# Mutational analysis of a nanobody against a phage DUF1353 protein

The target was a DUF1353 domain-containing protein from an unclassified tailed bacteriophage (Caudoviricetes). Its site combined an acidic helix end and loop with neighboring aromatic and aliphatic side chains.

Target sequence: MNVVVGYVDVPQMEPMPFTDRYMTVRDISVKYSIDGDQYHLVIPSGFVTDGASIPMVCWQIIGTPYSPRFIQAAIVHDYMCDNDWEVDLMSIIFRELLKLNNVSNDKAELMYRAVHAYMS

Starting nanobody (VHH) sequence: QVQLVESGGGPVEAGGSLRLSCAASGRIDDNYVLAWFRQAPGKEREFLSVLPWGGVLASIADSVKGRFTMSRDPAKITVYLQMNGLKPEDTAVYYCAARDMVYGRTRGDPSVYADWGQGTQVTVSS

A model of the two together, with the target as the first chain:
């Protein structure tokens, strides 16, 4: 299976007062291909997330819990988890989003393994 | 609204195989989710598998993993449930269901599915 992430919107989020959660304030388009076939996932505005699908070790690997390079991948991963996506595919998309945001290949691979194991 | 039509059910001997089909009509995009459930007499609906349309790959419930697989044909806008090694305990009405993507973990919860087929009976004899 060959997965390529070609485009993803910059996330726009606001915190939800008195909670540990954030909400998207604009749609986030993710455009990717699987074995050459093109797909377009839209995370709608109003999606609420707390990063619960992301194991704590991923925050240690990236080096800061609030890195902009990480937040985009985390939001997409949480949405896919909420919607019962297959674990291998969503873990691959998570890795490819990190690479698109200039996370090193070594770190992206470690984070892929962490989320894959955590979701299995 | 999406209309779902199941087919392929019927009687089968233990150890046999069946392939169920669920043809969808109306608009399906990459934010749509299809699933298979079943309901045996006197029991609640049981989750079997789920396929986000843009995800291509399905997730299968542990209870039937290794015997059941779910797949799709995008040209026919159809999902399939391949059932192998059938047992009398698999006797049930099998349902195809569909929903838009939502937030919050909803695996196995039939109440979040807006569209349902009429069901197809599978009867496994020993």
């Amino acid at each position: 299976m060959n997965v390529v992430v070609g485009y993803v919107d910059v996330p726009q989020m606001e915190p939800m007062p008195f909670t540990d959660r954030y909400m998207t304030v604009r749609d986030i388009s993710v455009k990717y291909s699987i074995d050459g076939d093109q797909y377009h996932l839209v995370i709608p505005s109003g999606f609420v997330t707390d990063g619960a699908s992301i194991p704590m070790v991923c925050w240690q690997i990236i080096g800061t819990p609030y890195s902009p390079r990480f937040i985009q991948a985390a939001i997409v991963h949480d949405y896919m988890c909420d919607n019962d996506w297959e674990v291998d595919l969503m873990s691959i998309i998570f890795r490819e989003l990190l690479k698109l945001n200039n996370v090193s290949n070594d770190k992206a691979e470690l984070m892929y393994r962490a989320v894959h194991a955590y979701m299995s | 609204q999406v209309q779902l039509v199941e087919s392929g059910g019927g009687p089968v001997e233990a150890g046999g195989s069946l392939r169920l089909s669920c043809a969808a009509s109306g608009r399906i995009d990459d934010n749509y989710v299809l699933a298979w459930f079943r309901q045996a007499p006197g029991k609640e609906r049981e989750f079997l598998s789920v396929l986000p349309w843009g995800g291509v790959l399905a997730s299968i419930a542990d209870s039937v993993k290794g015997r059941f697989t779910m797949s799709r044909d995008p040209a026919k806008i159809t999902v399939y449930l391949q059932m192998n090694g059938l047992k009398p305990e698999d006797t049930a009405v099998y349902y195809c269901a569909a929903r838009d993507m939502v937030y919050g973990r909803t695996r196995g919860d039939p109440s979040v599915y807006a569209d349902w087929g009429q069901g197809t009976q599978v009867t496994v004899s020993s």

All structures and outcomes here were computed, and none was measured. Numbering runs sequentially along each chain, not by an antibody scheme. Each mutant was built on and compared with the reference, the best design up to that point, initially the starting nanobody.

## Pro52→Ser + Tyr103→Asn

Pro52→Ser + Tyr103→Asn ranked far lower than the reference. In the binder, Pro52 (CDR2) had rested against target Asp84 and Trp85, and Tyr103 (CDR3) against target Phe47. The mutant could not be placed reliably, perhaps because small polar side chains offered less packing surface than the rings.

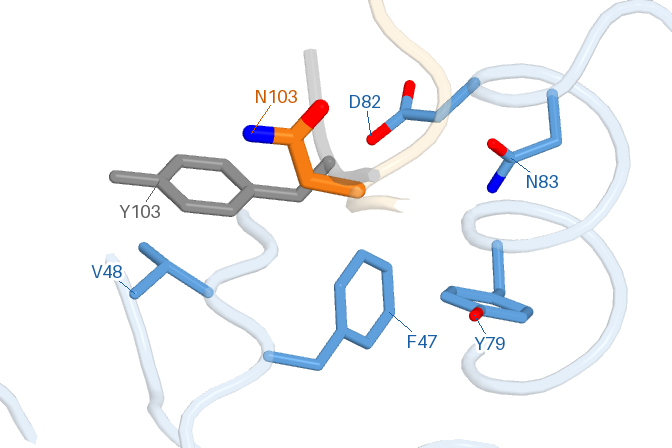
Tyr103→Asn overlaid on the reference pose, with the old side chain gray, the new one orange and target residues, including Phe47 and Tyr79, blue. The close-ups each come from a single predicted structure, whose polar contacts are dashed; the text follows the consensus of the predictions, so the two can differ.

## Asp30→Ile + Gly104→Arg

The Asp30→Ile + Gly104→Arg mutant was predicted to bind far worse. Binder Asp30 (CDR1) had lain against target Tyr39 and His40, hydrogen-bonding to the latter's backbone, while the backbone of binder Gly104 (CDR3) bonded to target Asp82. No dependable complex emerged. An isoleucine side chain cannot hydrogen-bond, and arginine may have crowded CDR3.

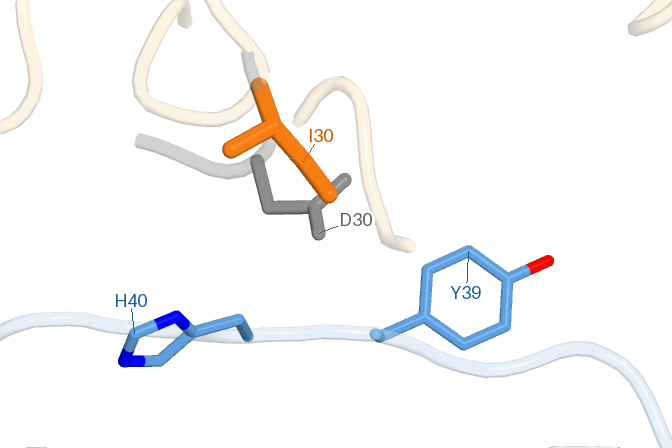
Asp30→Ile on the reference pose, beside target Tyr39 and His40.

## Met101→Ile + Arg105→Val

Met101→Ile + Arg105→Val was computed to be highly unfavorable. In CDR3, Met101 had nestled among target Leu41, Tyr79, Asn83 and Trp85, whereas Arg105 only grazed the target. The new arrangement was uncertain, but both replacements branch close to the backbone and may have distorted the loop.

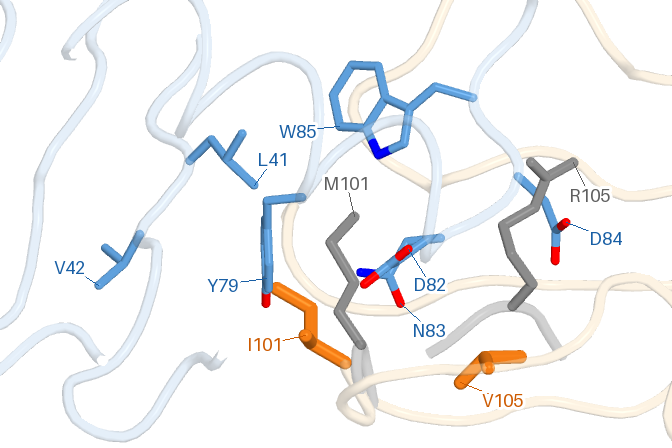
Met101→Ile + Arg105→Val on the reference pose, with target Leu41, Tyr79, Asp82 and Trp85.

## Val50→His + Val102→Trp

With Val50→His + Val102→Trp, the modelled interaction became much weaker. Binder Val50 (CDR2) had touched target Asp84, and the backbone of Val102 (CDR3) had hydrogen-bonded to target Asn83. The larger rings possibly did not fit, although no credible pose was available to show this.

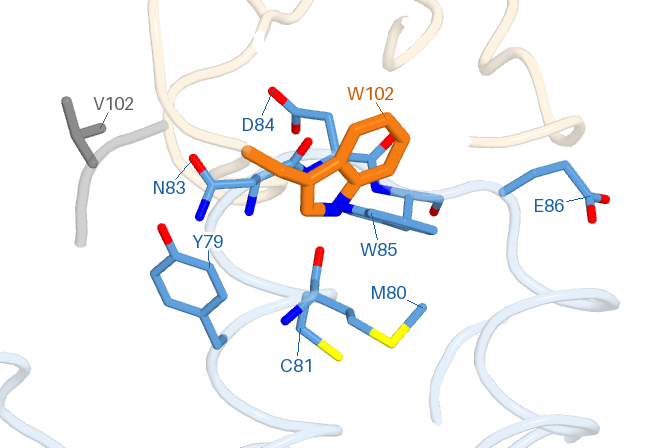
Val102→Trp on the reference pose, near target Tyr79, Asn83 and Trp85.

## Gly55→Pro + Leu57→Asn

Gly55→Pro + Leu57→Asn was far inferior by the score. In CDR2, Gly55 had skimmed target Tyr32, Ile34, Trp85 and Leu89, and Leu57 had leaned on target Met1 and Glu86. The mutant's position remained unresolved. Proline may have constrained the backbone, while asparagine gave up nonpolar surface.

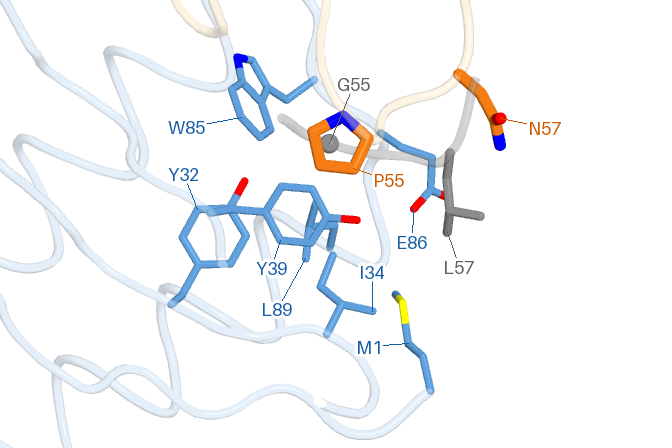
Gly55→Pro + Leu57→Asn with target Met1, Ile34, Glu86 and Leu89.

## Ser59→Ala + Gly104→Asn

Much worse binding was predicted for Ser59→Ala + Gly104→Asn. Binder Ser59 (CDR2) had only brushed target Asp84, Trp85 and Glu86, while Gly104 supplied a backbone bond to target Asp82. No reliable pose resulted. Glycine reaches backbone angles that most residues disfavor, which CDR3 may have needed.

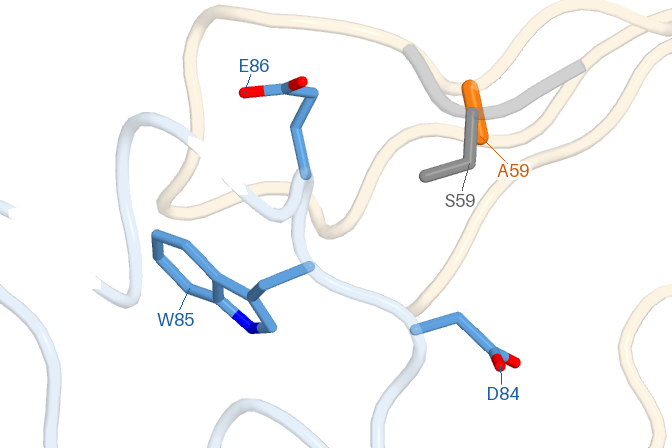
Ser59→Ala beside target Asp84, Trp85 and Glu86.

## Ser59→Asn + Gly104→Phe

Ser59→Asn + Gly104→Phe also ranked far below the reference. Binder position 59 stayed polar, but a bulky ring was added where the binder backbone had met target Asp82, and placement was again uncertain. Poor results with charged, polar and aromatic residues suggested a preference for glycine at 104, though none was tested alone.

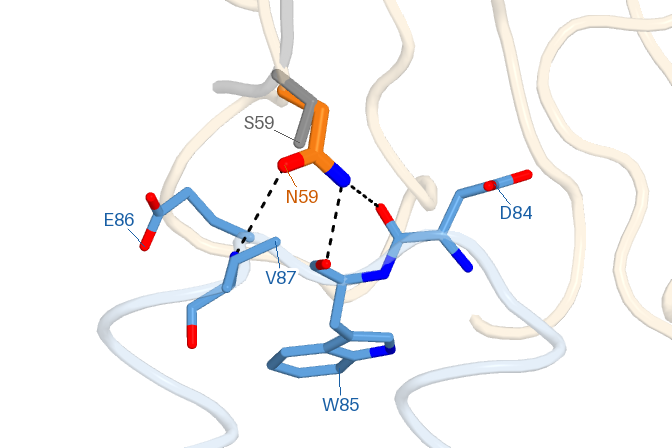
Ser59→Asn near target Asp84, Trp85, Glu86 and Val87.

## Val50→Leu + Ala58→Asp

Val50→Leu + Ala58→Asp greatly weakened the modelled interaction. In CDR2, Val50 had abutted target Asp84, and Ala58 had made glancing contact with target Glu86. The new contacts could not be established. Leucine may have been too long, and the added carboxylate may have been repelled by the target's acidic loop.

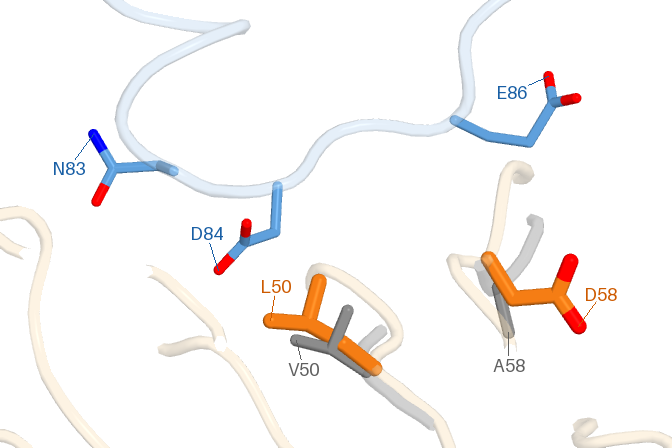
Val50→Leu + Ala58→Asp on the reference pose, with target Asn83, Asp84 and Glu86.

## Gly54→Phe + Arg99→Asp

By the score, Gly54→Phe + Arg99→Asp was greatly inferior. The backbone of Gly54 (CDR2) had hydrogen-bonded to target Tyr32, and Arg99 (CDR3) had formed a hydrogen bond to target Asn83 and a salt bridge with Asp84. The complex was poorly defined, but charge reversal probably turned that attraction into repulsion.

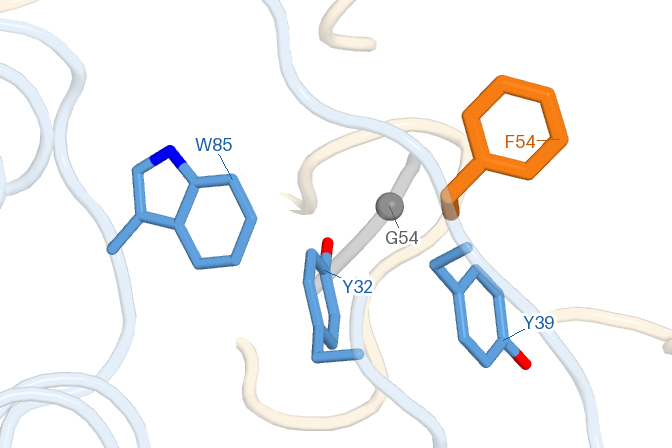
Gly54→Phe on the reference pose, among target Tyr32, Tyr39 and Trp85.

## Val102→Asn + Tyr103→Phe

Val102→Asn + Tyr103→Phe was predicted to bind worse. These CDR3 positions lost the backbone bond to target Asn83 and the packing against target Phe47, and both new residues merely grazed target Asp82. The binder shifted, taking its Asp30 off target Tyr39 and His40. Binder Asn31 and Val33 gained packing on target Pro44 and Asn83, respectively, and Arg99 bonded to the backbone of target Asp82, apparently without making up the loss.

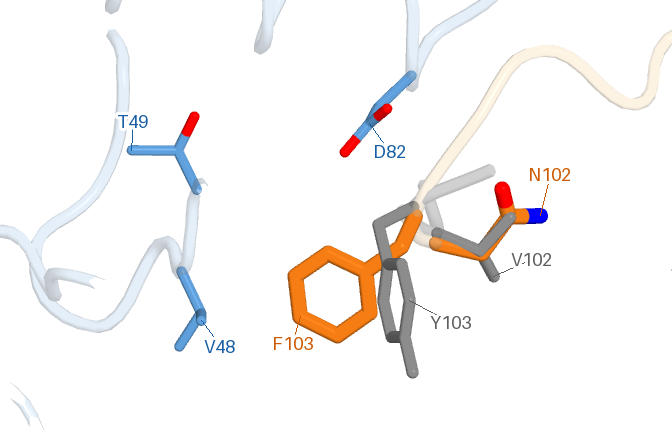
Val102→Asn + Tyr103→Phe near target Val48, Thr49 and Asp82, with the reference overlaid on the new pose.

## Gly54→Asn + Gly55→Ala

Gly54→Asn + Gly55→Ala was computed to be strongly unfavorable. This CDR2 glycine pair had held the binder backbone within hydrogen-bonding reach of target Tyr32. Even modest side chains left no trustworthy pose, suggesting tight space or a loop shape dependent on glycine.

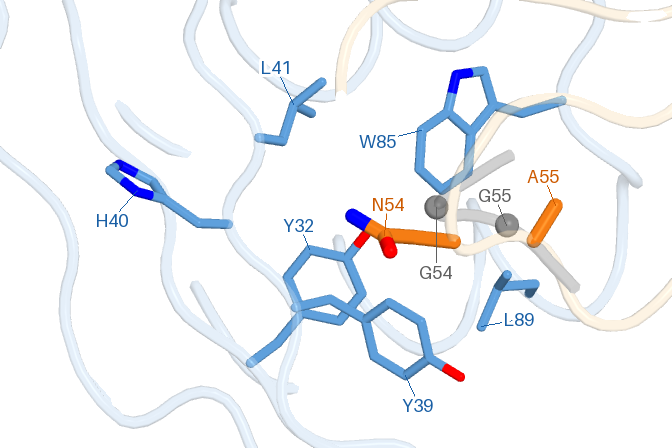
Gly54→Asn + Gly55→Ala on the reference pose, with target Tyr32, Tyr39, Trp85 and Leu89.

## Gly54→Leu + Arg107→His

The Gly54→Leu + Arg107→His mutant ranked much lower. Leucine added bulk where the binder backbone had bonded to target Tyr32, and histidine replaced a CDR3 arginine lying against target Asp84. With the geometry undetermined, both crowding and loss of positive charge remained plausible causes.

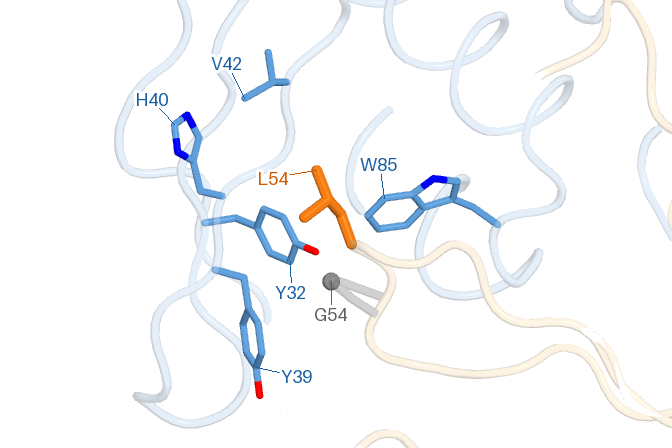
Gly54→Leu beside target Tyr32, Tyr39 and Trp85.

## Leu57→Phe + Met101→Ser

Leu57→Phe + Met101→Ser was predicted to bind better and replaced the starting nanobody as the reference. Binder Phe57 kept the contacts with target Met1 and Glu86 and also reached Leu89. Binder Ser101 exchanged methionine's broad packing for a hydrogen bond to target Tyr79, while Val56 lost contact with target Ile34. The ring plausibly covered more nonpolar surface, and the small hydroxyl side chain may have suited its polar neighbors, but their contributions were not separated.

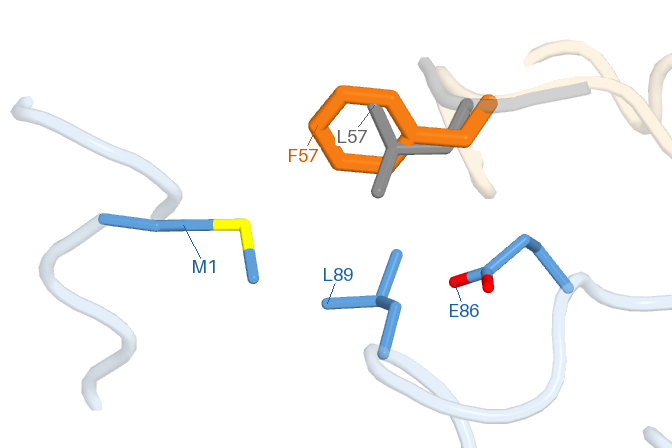
Leu57→Phe with target Met1, Glu86 and Leu89.

## Ser59→Phe + Gly104→Ser

Ser59→Phe + Gly104→Ser was far inferior to the new reference by the score. Binder Ser59 had sat at the fringe of target Asp84 to Glu86, and the Gly104 backbone had still bonded to target Asp82. No convincing pose was found. Even serine may have been unsuitable at 104, or phenylalanine too large at 59.

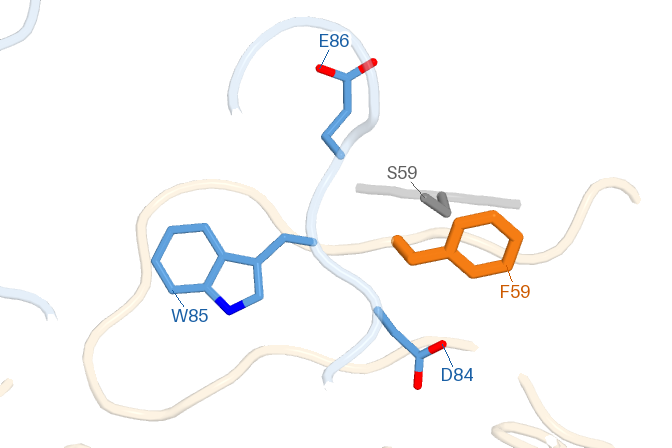
Ser59→Phe next to target Asp84, Trp85 and Glu86.

## Asn31→Leu + Arg105→Gly

After Asn31→Leu + Arg105→Gly, the modelled interaction was much weaker. Binder Asn31 (CDR1) had hydrogen-bonded to target Tyr79 and the Val42 backbone, and in this reference binder Arg105 formed a salt bridge with target Asp82. Neither replacement could supply those side-chain bonds, which may explain why the mutant lacked a well-defined pose.

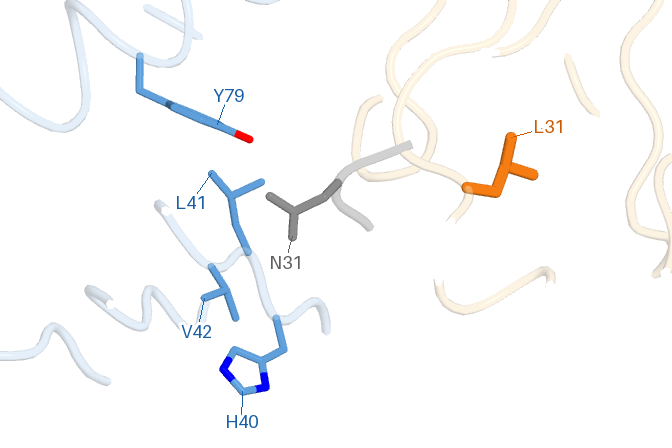
Asn31→Leu on the reference pose, near target His40, Val42 and Tyr79.

## Asp100→Glu + Val102→Ala

Asp100→Glu + Val102→Ala was computed to be favorable and was carried forward. In CDR3, Asp100 had only brushed target Asn83, and Glu100 made no lasting target contact. Ala102 lost valine's backbone bond to target Asn83 and lightly touched Asp82.

The binder shifted, bringing its Val33 and Pro52 against target Asn83 and returning Val56 to target Ile34, while its Asp30 left target Tyr39 and His40. The benefit therefore seemed indirect. However, Val102→Asn + Tyr103→Phe had shared several of these changes and ranked lower, so the contacts explained the result only in part.

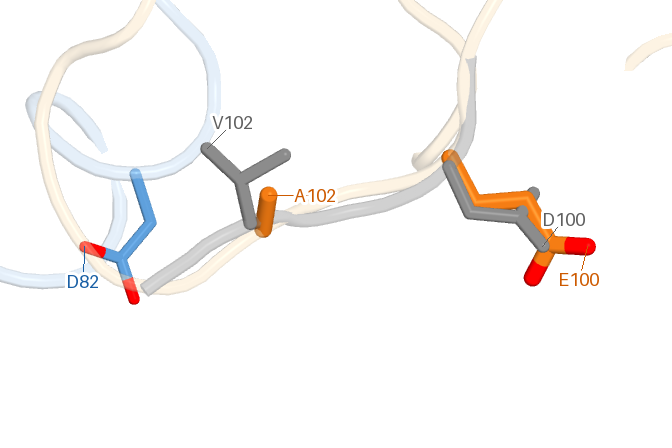
Asp100→Glu + Val102→Ala near target Asp82, with the previous reference overlaid on the new pose.

## Pro52→Met + Phe57→Pro

Pro52→Met + Phe57→Pro ranked far below the updated reference. Binder Pro52 had fitted against target Asn83, Asp84 and Trp85, and Phe57 against target Met1, Ile34, Glu86 and Leu89. The mutant could not be positioned with confidence. Relocating the proline may have reshaped CDR2, in addition to removing its aromatic contact.

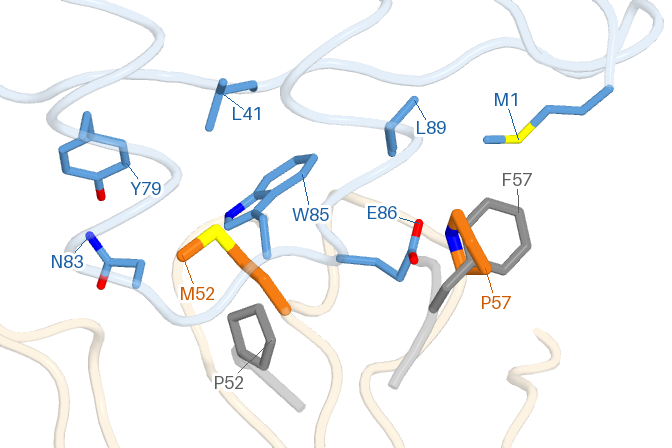
Pro52→Met + Phe57→Pro with target Met1, Asn83, Trp85, Glu86 and Leu89.

## Leu57→Phe + Asp100→Glu + Met101→Ser + Val102→Ala

The best design carried these four mutations and ranked far higher than the starting nanobody. Its interface was predicted with moderate confidence.

Final nanobody sequence: QVQLVESGGGPVEAGGSLRLSCAASGRIDDNYVLAWFRQAPGKEREFLSVLPWGGVFASIADSVKGRFTMSRDPAKITVYLQMNGLKPEDTAVYYCAARESAYGRTRGDPSVYADWGQGTQVTVSS

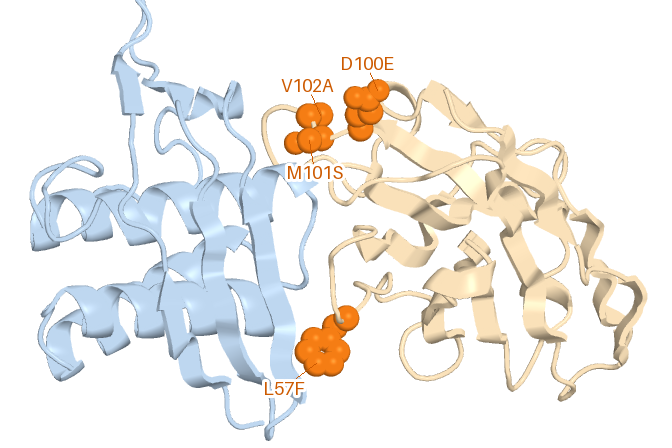
The whole final complex, with the target pale blue, the binder pale orange and side chains that differ from the start as orange spheres.

## What the predictions favored

The predictions favored a CDR3 that met the target's acidic stretch with positive charge and backbone hydrogen bonds. Binder Arg99 formed a salt bridge with target Asp84, and Arg105 bonded to the backbone of target Trp85. The binder backbone engaged target Asp82 through Gly104, and target Asp84 through Thr106 and Arg107. Polar side chains surrounded this core, with binder Asn31, Ser101 and Tyr103 bonding to target Tyr79, Asn83 and Asp50, respectively.

In CDR2, they favored nonpolar packing: compact Val50 and Pro52 against the target around Asp84, and Val56 and an aromatic Phe57 over target Ile34 and Leu89. The contacts of binder Asp30 appeared dispensable in the shifted pose.

They disfavored mutants that replaced binder glycines 54, 55 or 104, removed Pro52 or the CDR3 arginines, enlarged Val50, or placed aspartate at 58 or 99 near the target's acidic loop. Because every mutant carried two mutations, these preferences at individual positions remained inferences.